Designing a minibinder against EthD

A leucine set between two arginines on a helix marks this site on EthD, an ethyl tert-butyl ether degradation protein. The binder is a helical chain of 94 residues. Every structure and binding outcome here is computed, and none is measured.

Target sequence: MYTRSAIFEGRIHAGREEEFFRIVEEKLLPVWKRMPNAQAVRVMRTERTDPDAAAIIMVQEIDYPSMEAVEEALVSPVRLEGRVLTDEMMSMCDGRFYHLVYSRVA

Starting binder: QKAKELAEELLDVVDELEDSGLARQFREAIEEVYEEYDDEEFYQALYKVMARLILKALADEDLSSSDRRKVEELVRVFFIKVDEEEERQRRRRQ

Co-folded model of the target and the binder:
Amino acid sequence: MYTRSAIFEGRIHAGREEEFFRIVEEKLLPVWKRMPNAQAVRVMRTERTDPDAAAIIMVQEIDYPSMEAVEEALVSPVRLEGRVLTDEMMSMCDGRFYHLVYSRVA
Amino acid sequence: QKAKELAEELLDVVDELEDSGLARQFREAIEEVYEEYDDEEFYQALYKVMARLILKALADEDLSSSDRRKVEELVRVFFIKVDEEEERQRRRRQ
């Protein structure tokens, strides 16, 4: 079991938080659910962090059955569609996003 | 040199498109980005242009099945090379 996570780091511009999460729910989430080989999609809004932690706006996770499934998804038109929407959404933020891929330890 | 190699690989796929108007759109866009941007900015600029053209083409109801597969191959060629370059640049900034 593998999970690819997108970490959205930074700060949403003042007054744009509702718009940001509306785009996530209405535009990005449907695209992420169509990622090839995806077994589950989770999107979590940060409610609180430790005082010294990085400013994380949101974490997205997608589960895949294998690393080959991850790599196939990453070269797909759906990934491209999601990347374009993500880049547009990030114009509402001072920040960046990056990905981690996890394998299940336990 | 890697920018030239990617542009050539993309153009090889574009030249196989049966729709000559679509082929011309892709060719002109790739060539314009290659001429206007240096190697560092080339990949980001190409990404924006190619993403727009690819998604527009795949949304076209009149796109033939044969050309649809070729446009999807552009996605594959493009992301393999661009992701490799973005990873290299990200490691340098660490």
């Amino acid at each position: 079991m593998y999970t690819r996570s997108a970490i959205f780091e930074g700060r949403i511009h003042a007054g744009r938080e509702e718009e940001f999460f509306r785009i996530v729910e209405e535009k990005l989430l449907p695209v992420w659910k169509r990622m090839p080989n995806a077994q589950a999609v989770r999107v979590m809004r940060t409610e609180r962090t430790d005082p010294d932690a990085a400013a994380i706006i949101m974490v997205q996770e997608i589960d895949y059955p294998s690393m080959e499934a991850v790599e196939e998804a990453l070269v797909s038109p759906v990934r491209l569609e999601g990347r374009v929407l993500t880049d547009e959404m990030m114009s509402m933020c001072d920040g960046r996003f990056y990905h981690l891929v996890y394998s299940r330890v336990a | 040199q890697k920018a030239k190699e990617l542009a050539e690989e993309l153009l090889d796929v574009v030249d196989e498109l049966e729709d000559s108007g679509l082929a011309r759109q892709f060719r002109e866009a790739i060539e314009e980005v290659y001429e206007e941007y240096d190697d560092e900015e080339f990949y980001q600029a190409l990404y924006k242009v190619m993403a727009r053209l690819i998604l527009k083409a795949l949304a076209d109801e009149d796109l033939s099945s044969s050309d649809r597969r070729k446009v999807e191959e552009l996605v594959r060629v493009f992301f393999i090379k661009v992701d490799e370059e973005e990873e290299r640049q990200r490691r340098r900034r660490q």

The leucine is target L80, the arginines are R79 and R83, and binder helices 3 and 4 lie against them. Each variant is made from the reference, the best design so far, and compared with it.

1. S20E changes a helix 2 serine that has no steady contact with the target. The substitution seems to leave predicted affinity intact. The glutamate finds no partner either, and the starting design remains the reference.

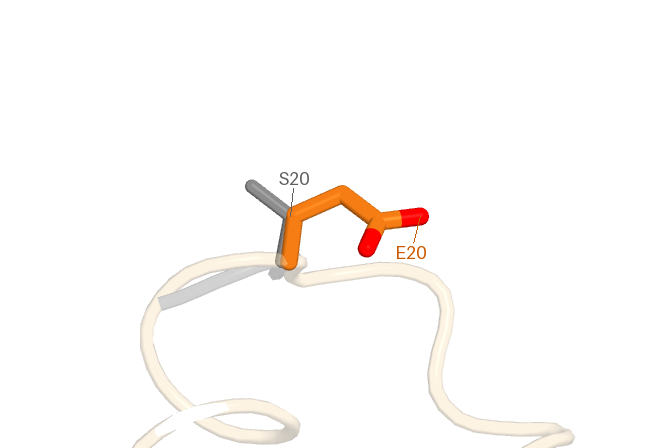
S20E, with no target residue near enough to draw; close-ups show old side chains in gray, new ones in orange and target residues in blue. Each close-up shows one of several predicted models, with close polar atoms joined by dashes; only those that persist from model to model count as bonds in the text.

2. A51D, F79Y and I80V alter an alanine against target L80, a phenylalanine against target R79 and L80, and an isoleucine grazing target V75. It would seem that they leave predicted affinity lower. No reliable pose emerges. A carboxylate pressed against leucine could be costly, but the three effects cannot be separated.

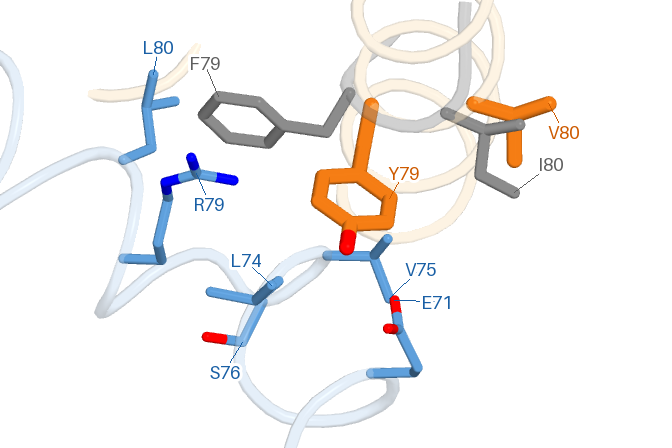
F79Y and I80V, laid onto the earlier design's pose, near target L74, V75, R79 and L80.

3. Y47L replaces a helix 3 tyrosine resting on target R83. It is predicted to be highly beneficial for binding. The leucine reaches target L80 and V84 as well as R83, and binder F79 gains R83, although binder L55 leaves L80. A compact aliphatic group probably fits this greasy patch better than a phenol. This becomes the reference.

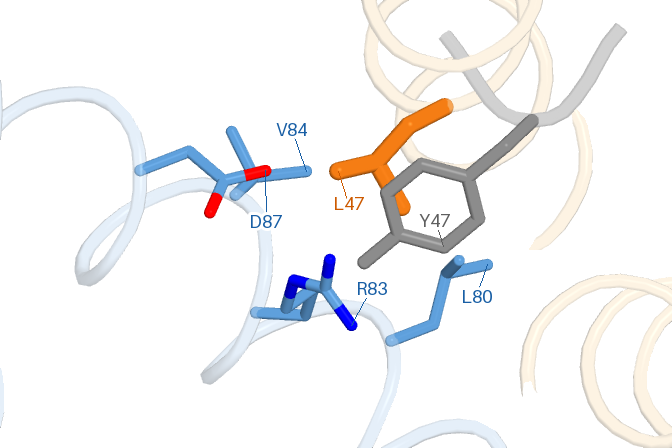
Y47L beside target L80, R83, V84 and D87.

4. E61P changes a loop residue with no steady target contact, and F79H replaces the ring lying on target R79, L80 and R83. The modelled interface is likely far worse than the reference's. Yet the histidine hydrogen bonds to the backbone of target L74, V75 and S76. Either burying its polar ring costs more than those bonds repay, or the proline strains the loop.

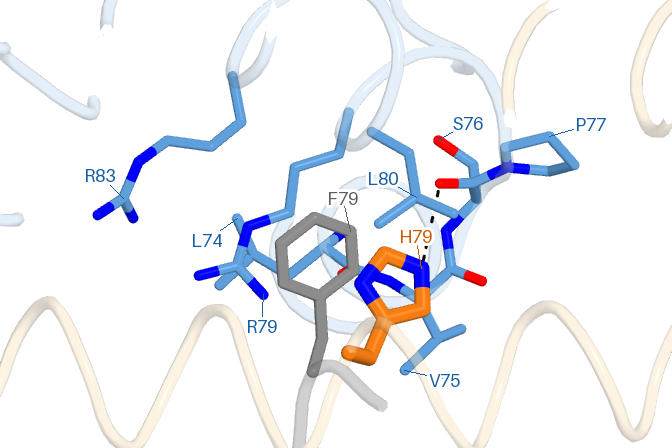
F79H among target L74, V75, S76, R79 and L80.

5. L47P, L55V and F79Y change three contacts: L47 with target L80, R83 and V84, L55 with target P77 and E81, and F79 with target R79, L80 and R83. Predicted binding is judged far worse. The binder has no dependable placement. Proline may disturb helix 3 while removing a useful leucine, though the other changes could contribute.

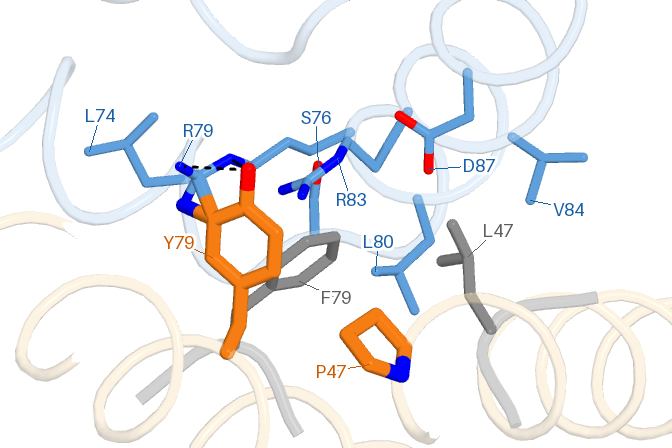
F79Y and L47P near target R79, L80, R83 and V84.

6. L58Q replaces a helix 3 leucine that covers target P77. Computed binding deteriorates. The glutamine only brushes the proline, whose nonpolar ring presumably prefers a hydrocarbon neighbour to an amide.

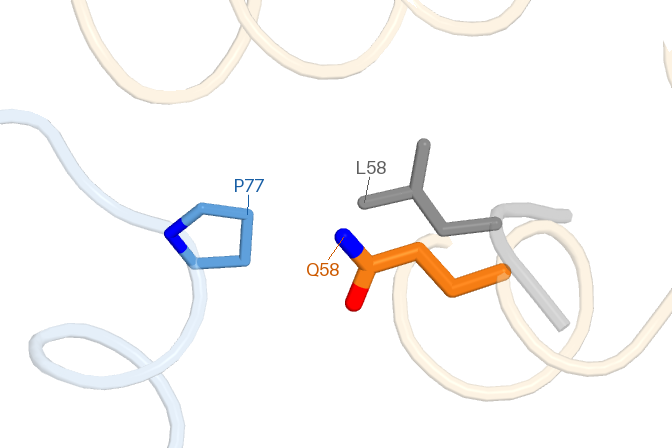
L58Q beside target P77.

7. F78R exchanges a helix 4 phenylalanine lying against target L80. It seems to diminish predicted affinity. The arginine still reaches L80 but brings positive charge near target R83, and binder L47 loses R83 and V84. Repulsion is a plausible cause, and new L80 contacts from binder L55 and V75 do not compensate.

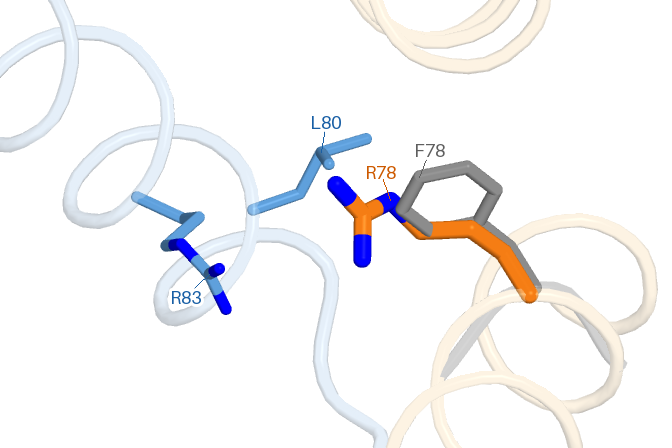
F78R with target L80 and R83.

8. F79H is now paired with V82Y; the phenylalanine lies on target R79, L80 and R83, while the valine scarcely reaches R83. It would seem that the pair leaves predicted affinity much higher. The histidine nestles against target L74, V75, R79 and L80, hydrogen bonding to R83 and the S76 backbone. The tyrosine lies on R83 and hydrogen bonds to target D87, and binder D83 adds a salt bridge to R83. This polar network may explain the gain, though neither substitution is tested alone. Both enter the reference.

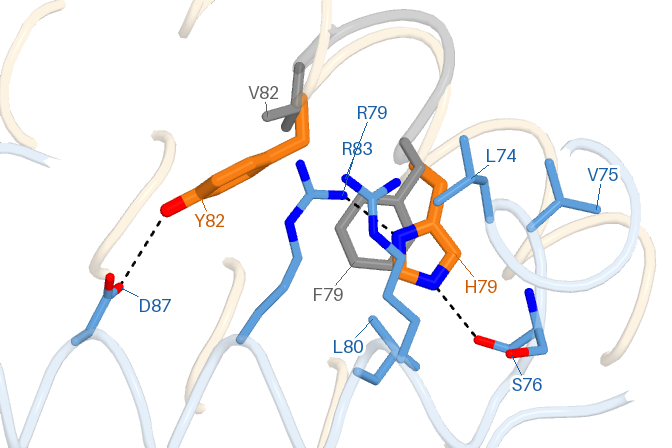
F79H and V82Y along target S76, R79, L80, R83 and D87.

9. Y82T, R90V and R93E remove the tyrosine on target R83 and D87, an arginine grazing target R96 and Y98, and another against the like-charged R96. They are predicted to be severely detrimental. No convincing complex forms. Threonine is probably too short to replace the tyrosine, though the arginine changes cloud the attribution.

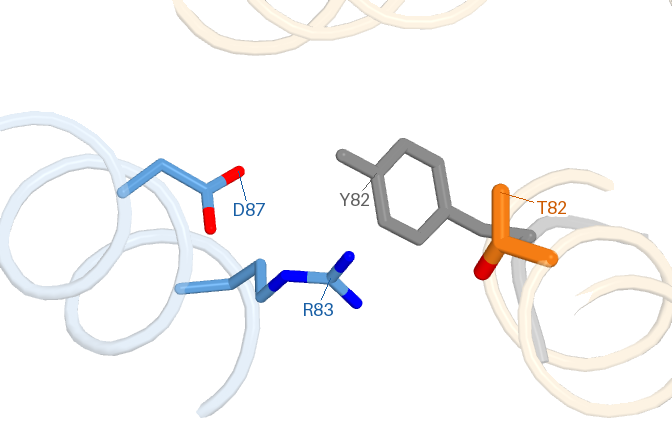
Y82T near target R83 and D87.

10. L47F and Y82R replace the leucine on target R83 and V84 and the tyrosine on target R83 and D87. The predicted interface is likely much poorer. The phenylalanine makes no lasting contact, echoing the poorer showing of tyrosine at 47. The arginine sits near target R79 and R83, probably repelling them, and binder H79 loses its hydrogen bond to R83.

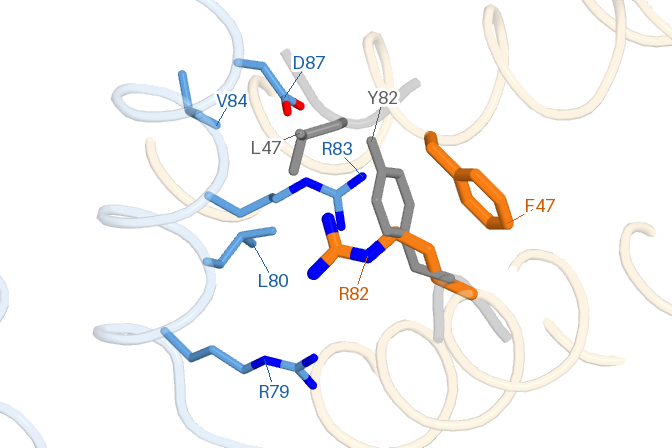
Y82R and L47F near target R79, R83, V84 and D87.

11. V75A trims the binder valine that touches target S76, P77 and L80. Its computed binding is judged far worse. The pose becomes uncertain, suggesting that this reference depends on the packing of those two methyl groups.

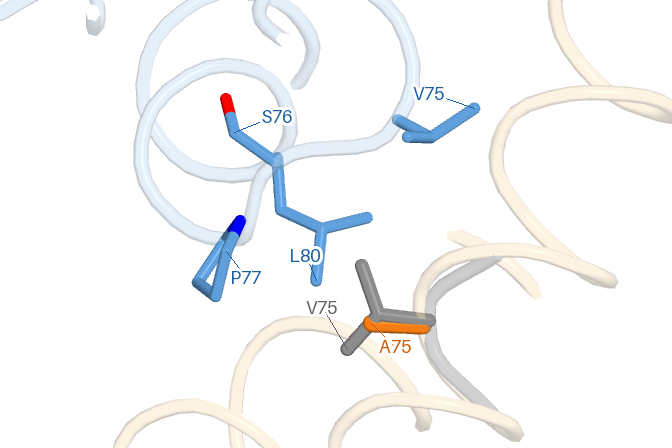
V75A, laid onto the earlier design's pose, beside target S76, P77 and L80.

12. D83W replaces the binder aspartate that forms salt bridges with target R79 and R83. Predicted binding deteriorates sharply. No trustworthy pose remains, probably because a bulky neutral ring cannot balance the two positive charges.

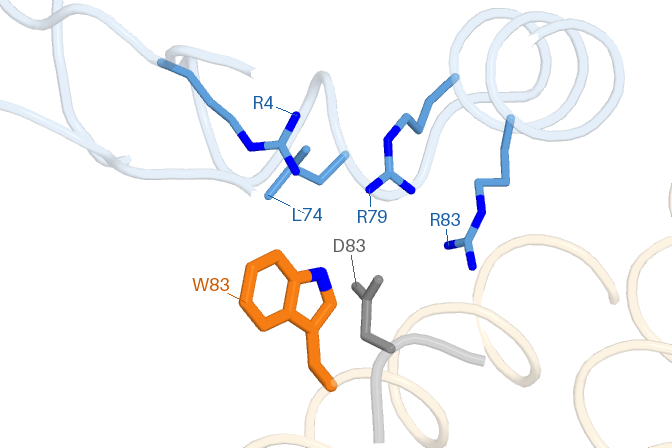
D83W near target R79 and R83.

13. L47E, L58Y and H79Y alter the leucine on target R83 and V84, the leucine on target P77, and the histidine bonded to target S76 and R83. They seem to diminish predicted affinity greatly. The binder finds no settled position. All three variants with tyrosine at 79 share this fate, hinting at crowding, but each carries other changes.

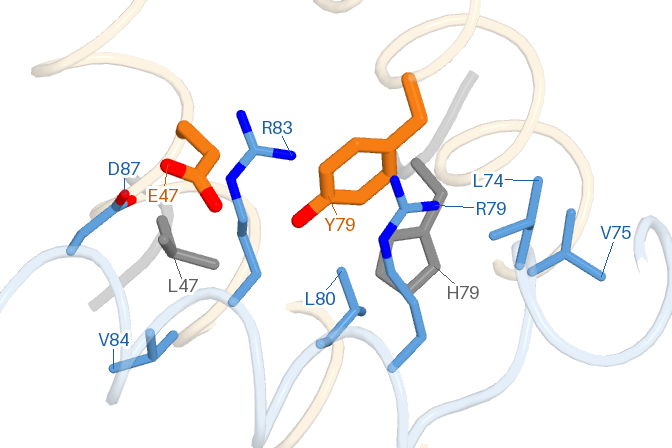
H79Y and L47E near target R79, L80, R83 and V84.

14. R76K, Y82H and R90I change an arginine against target V75, the tyrosine on target R83 and D87, and an arginine skimming target R96 and Y98. It would seem that they leave predicted affinity much lower. The lysine keeps V75, the isoleucine has no steady partner, and the histidine hydrogen bonds to R83 but misses D87. Losing the tyrosine's reach may matter, though it is not isolated.

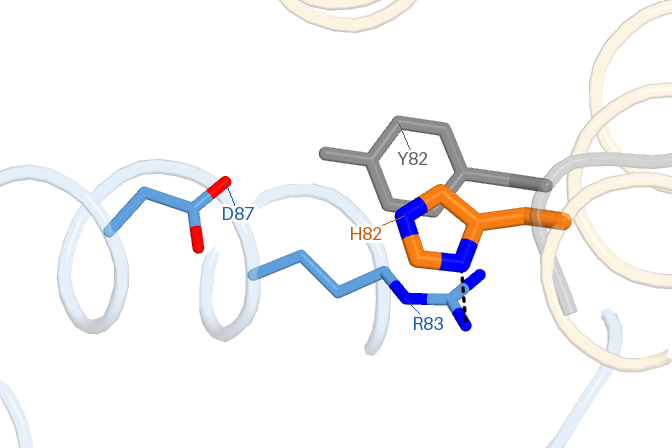
Y82H with target R83 and D87.

15. K48P, I54V and E72H change an isoleucine on target L80 and two residues, K48 and E72, without steady contacts in this reference. Together they are predicted to be beneficial. The proline grazes target V84, the valine keeps L80, and the histidine settles on target P77 as binder L55 leaves it. Ring-on-ring packing may help, but the credit cannot be divided. All three join the reference.

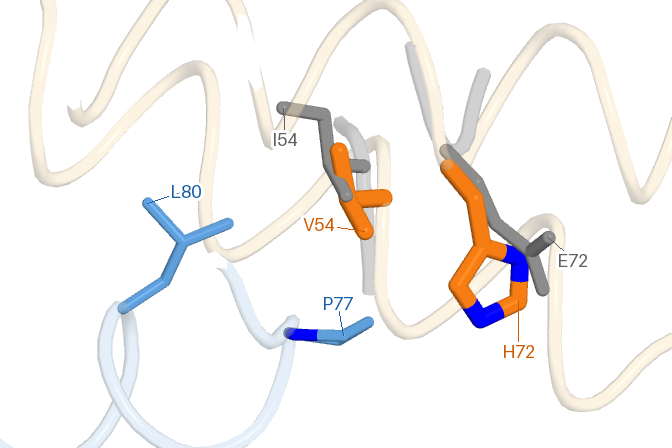
I54V and E72H with target P77 and L80.

16. L47I and V54L reshape the side chains touching target R83 and V84, and target L80, respectively. The modelled interface is likely far worse. No credible pose is found. Both changes preserve hydrophobicity, so shape is the likelier problem, perhaps isoleucine's branching close to the backbone.

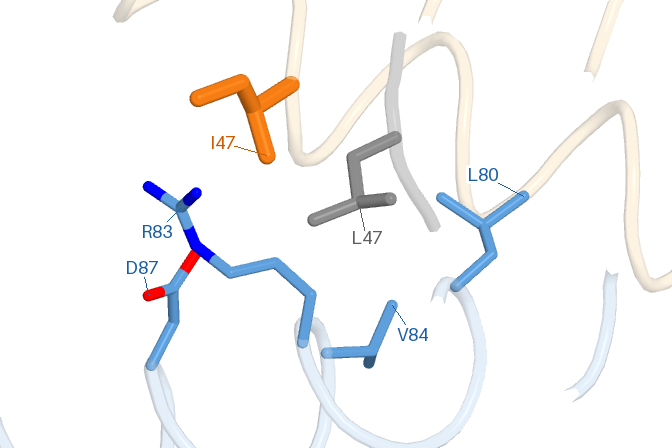
L47I near target L80, R83, V84 and D87.

17. V75A returns on the newer reference, where the binder valine still touches target S76, P77 and L80. Predicted binding is judged equivalent. The alanine keeps only P77, which binder L55 regains. Perhaps binder H72 now supports this region, making the valine less necessary than in variant 11. The reference keeps its valine.

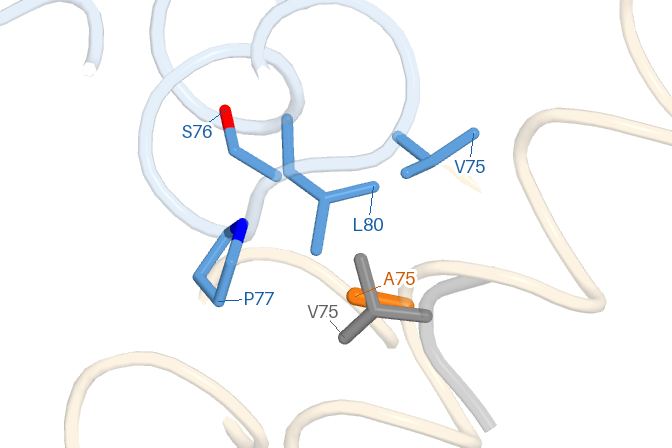
V75A beside target S76, P77 and L80.

18. Q44K, V54L and F78V change a glutamine grazing target D87 and two residues against target L80. Computed binding remains comparable. The lysine has no steady contact, while both new aliphatic side chains keep L80. Leucine at 54 is tolerated here, which casts suspicion on L47I in variant 16, although the smaller residue at 78 may make room for it. The reference is unchanged.

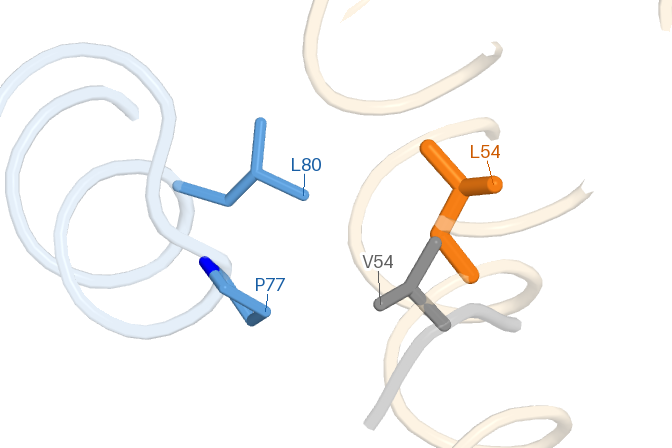
V54L with target P77 and L80.

The best design overall is variant 15, carrying Y47L, K48P, I54V, E72H, F79H and V82Y. It is predicted to bind far better than the start, with a confidently modelled interface.

Final binder: QKAKELAEELLDVVDELEDSGLARQFREAIEEVYEEYDDEEFYQALLPVMARLVLKALADEDLSSSDRRKVHELVRVFHIKYDEEEERQRRRRQ

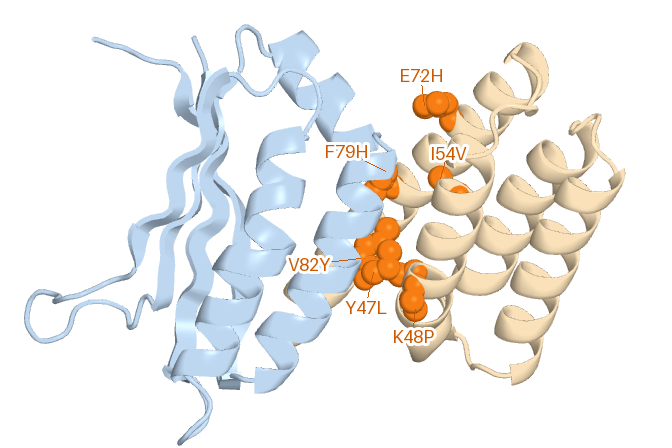
The final complex, with the target in pale blue, the binder in pale orange and side chains that differ from the start as orange spheres.

The predictions favor nonpolar cover for target P77, L80 and V84. Leucine at binder position 47 has the clearest support, and leucine at 58 is preferred to glutamine. Binder positions 51, 54, 75 and 78 surround L80 with hydrophobic side chains, with some latitude in size at 54 and 78. Valine is the safer choice at 75, and H72 adds a ring against P77.

Around the target's arginines, the predictions favor acids at binder positions 83 and 86, together with histidine at 79 and tyrosine at 82. That tyrosine's contact with R83 persists in the final model, whereas its hydrogen bond to D87 does not. They disfavor positive charge at 78 or 82, aromatic rings at 47 and tryptophan at 83, and, less certainly, tyrosine at 79 or an acid against target L80.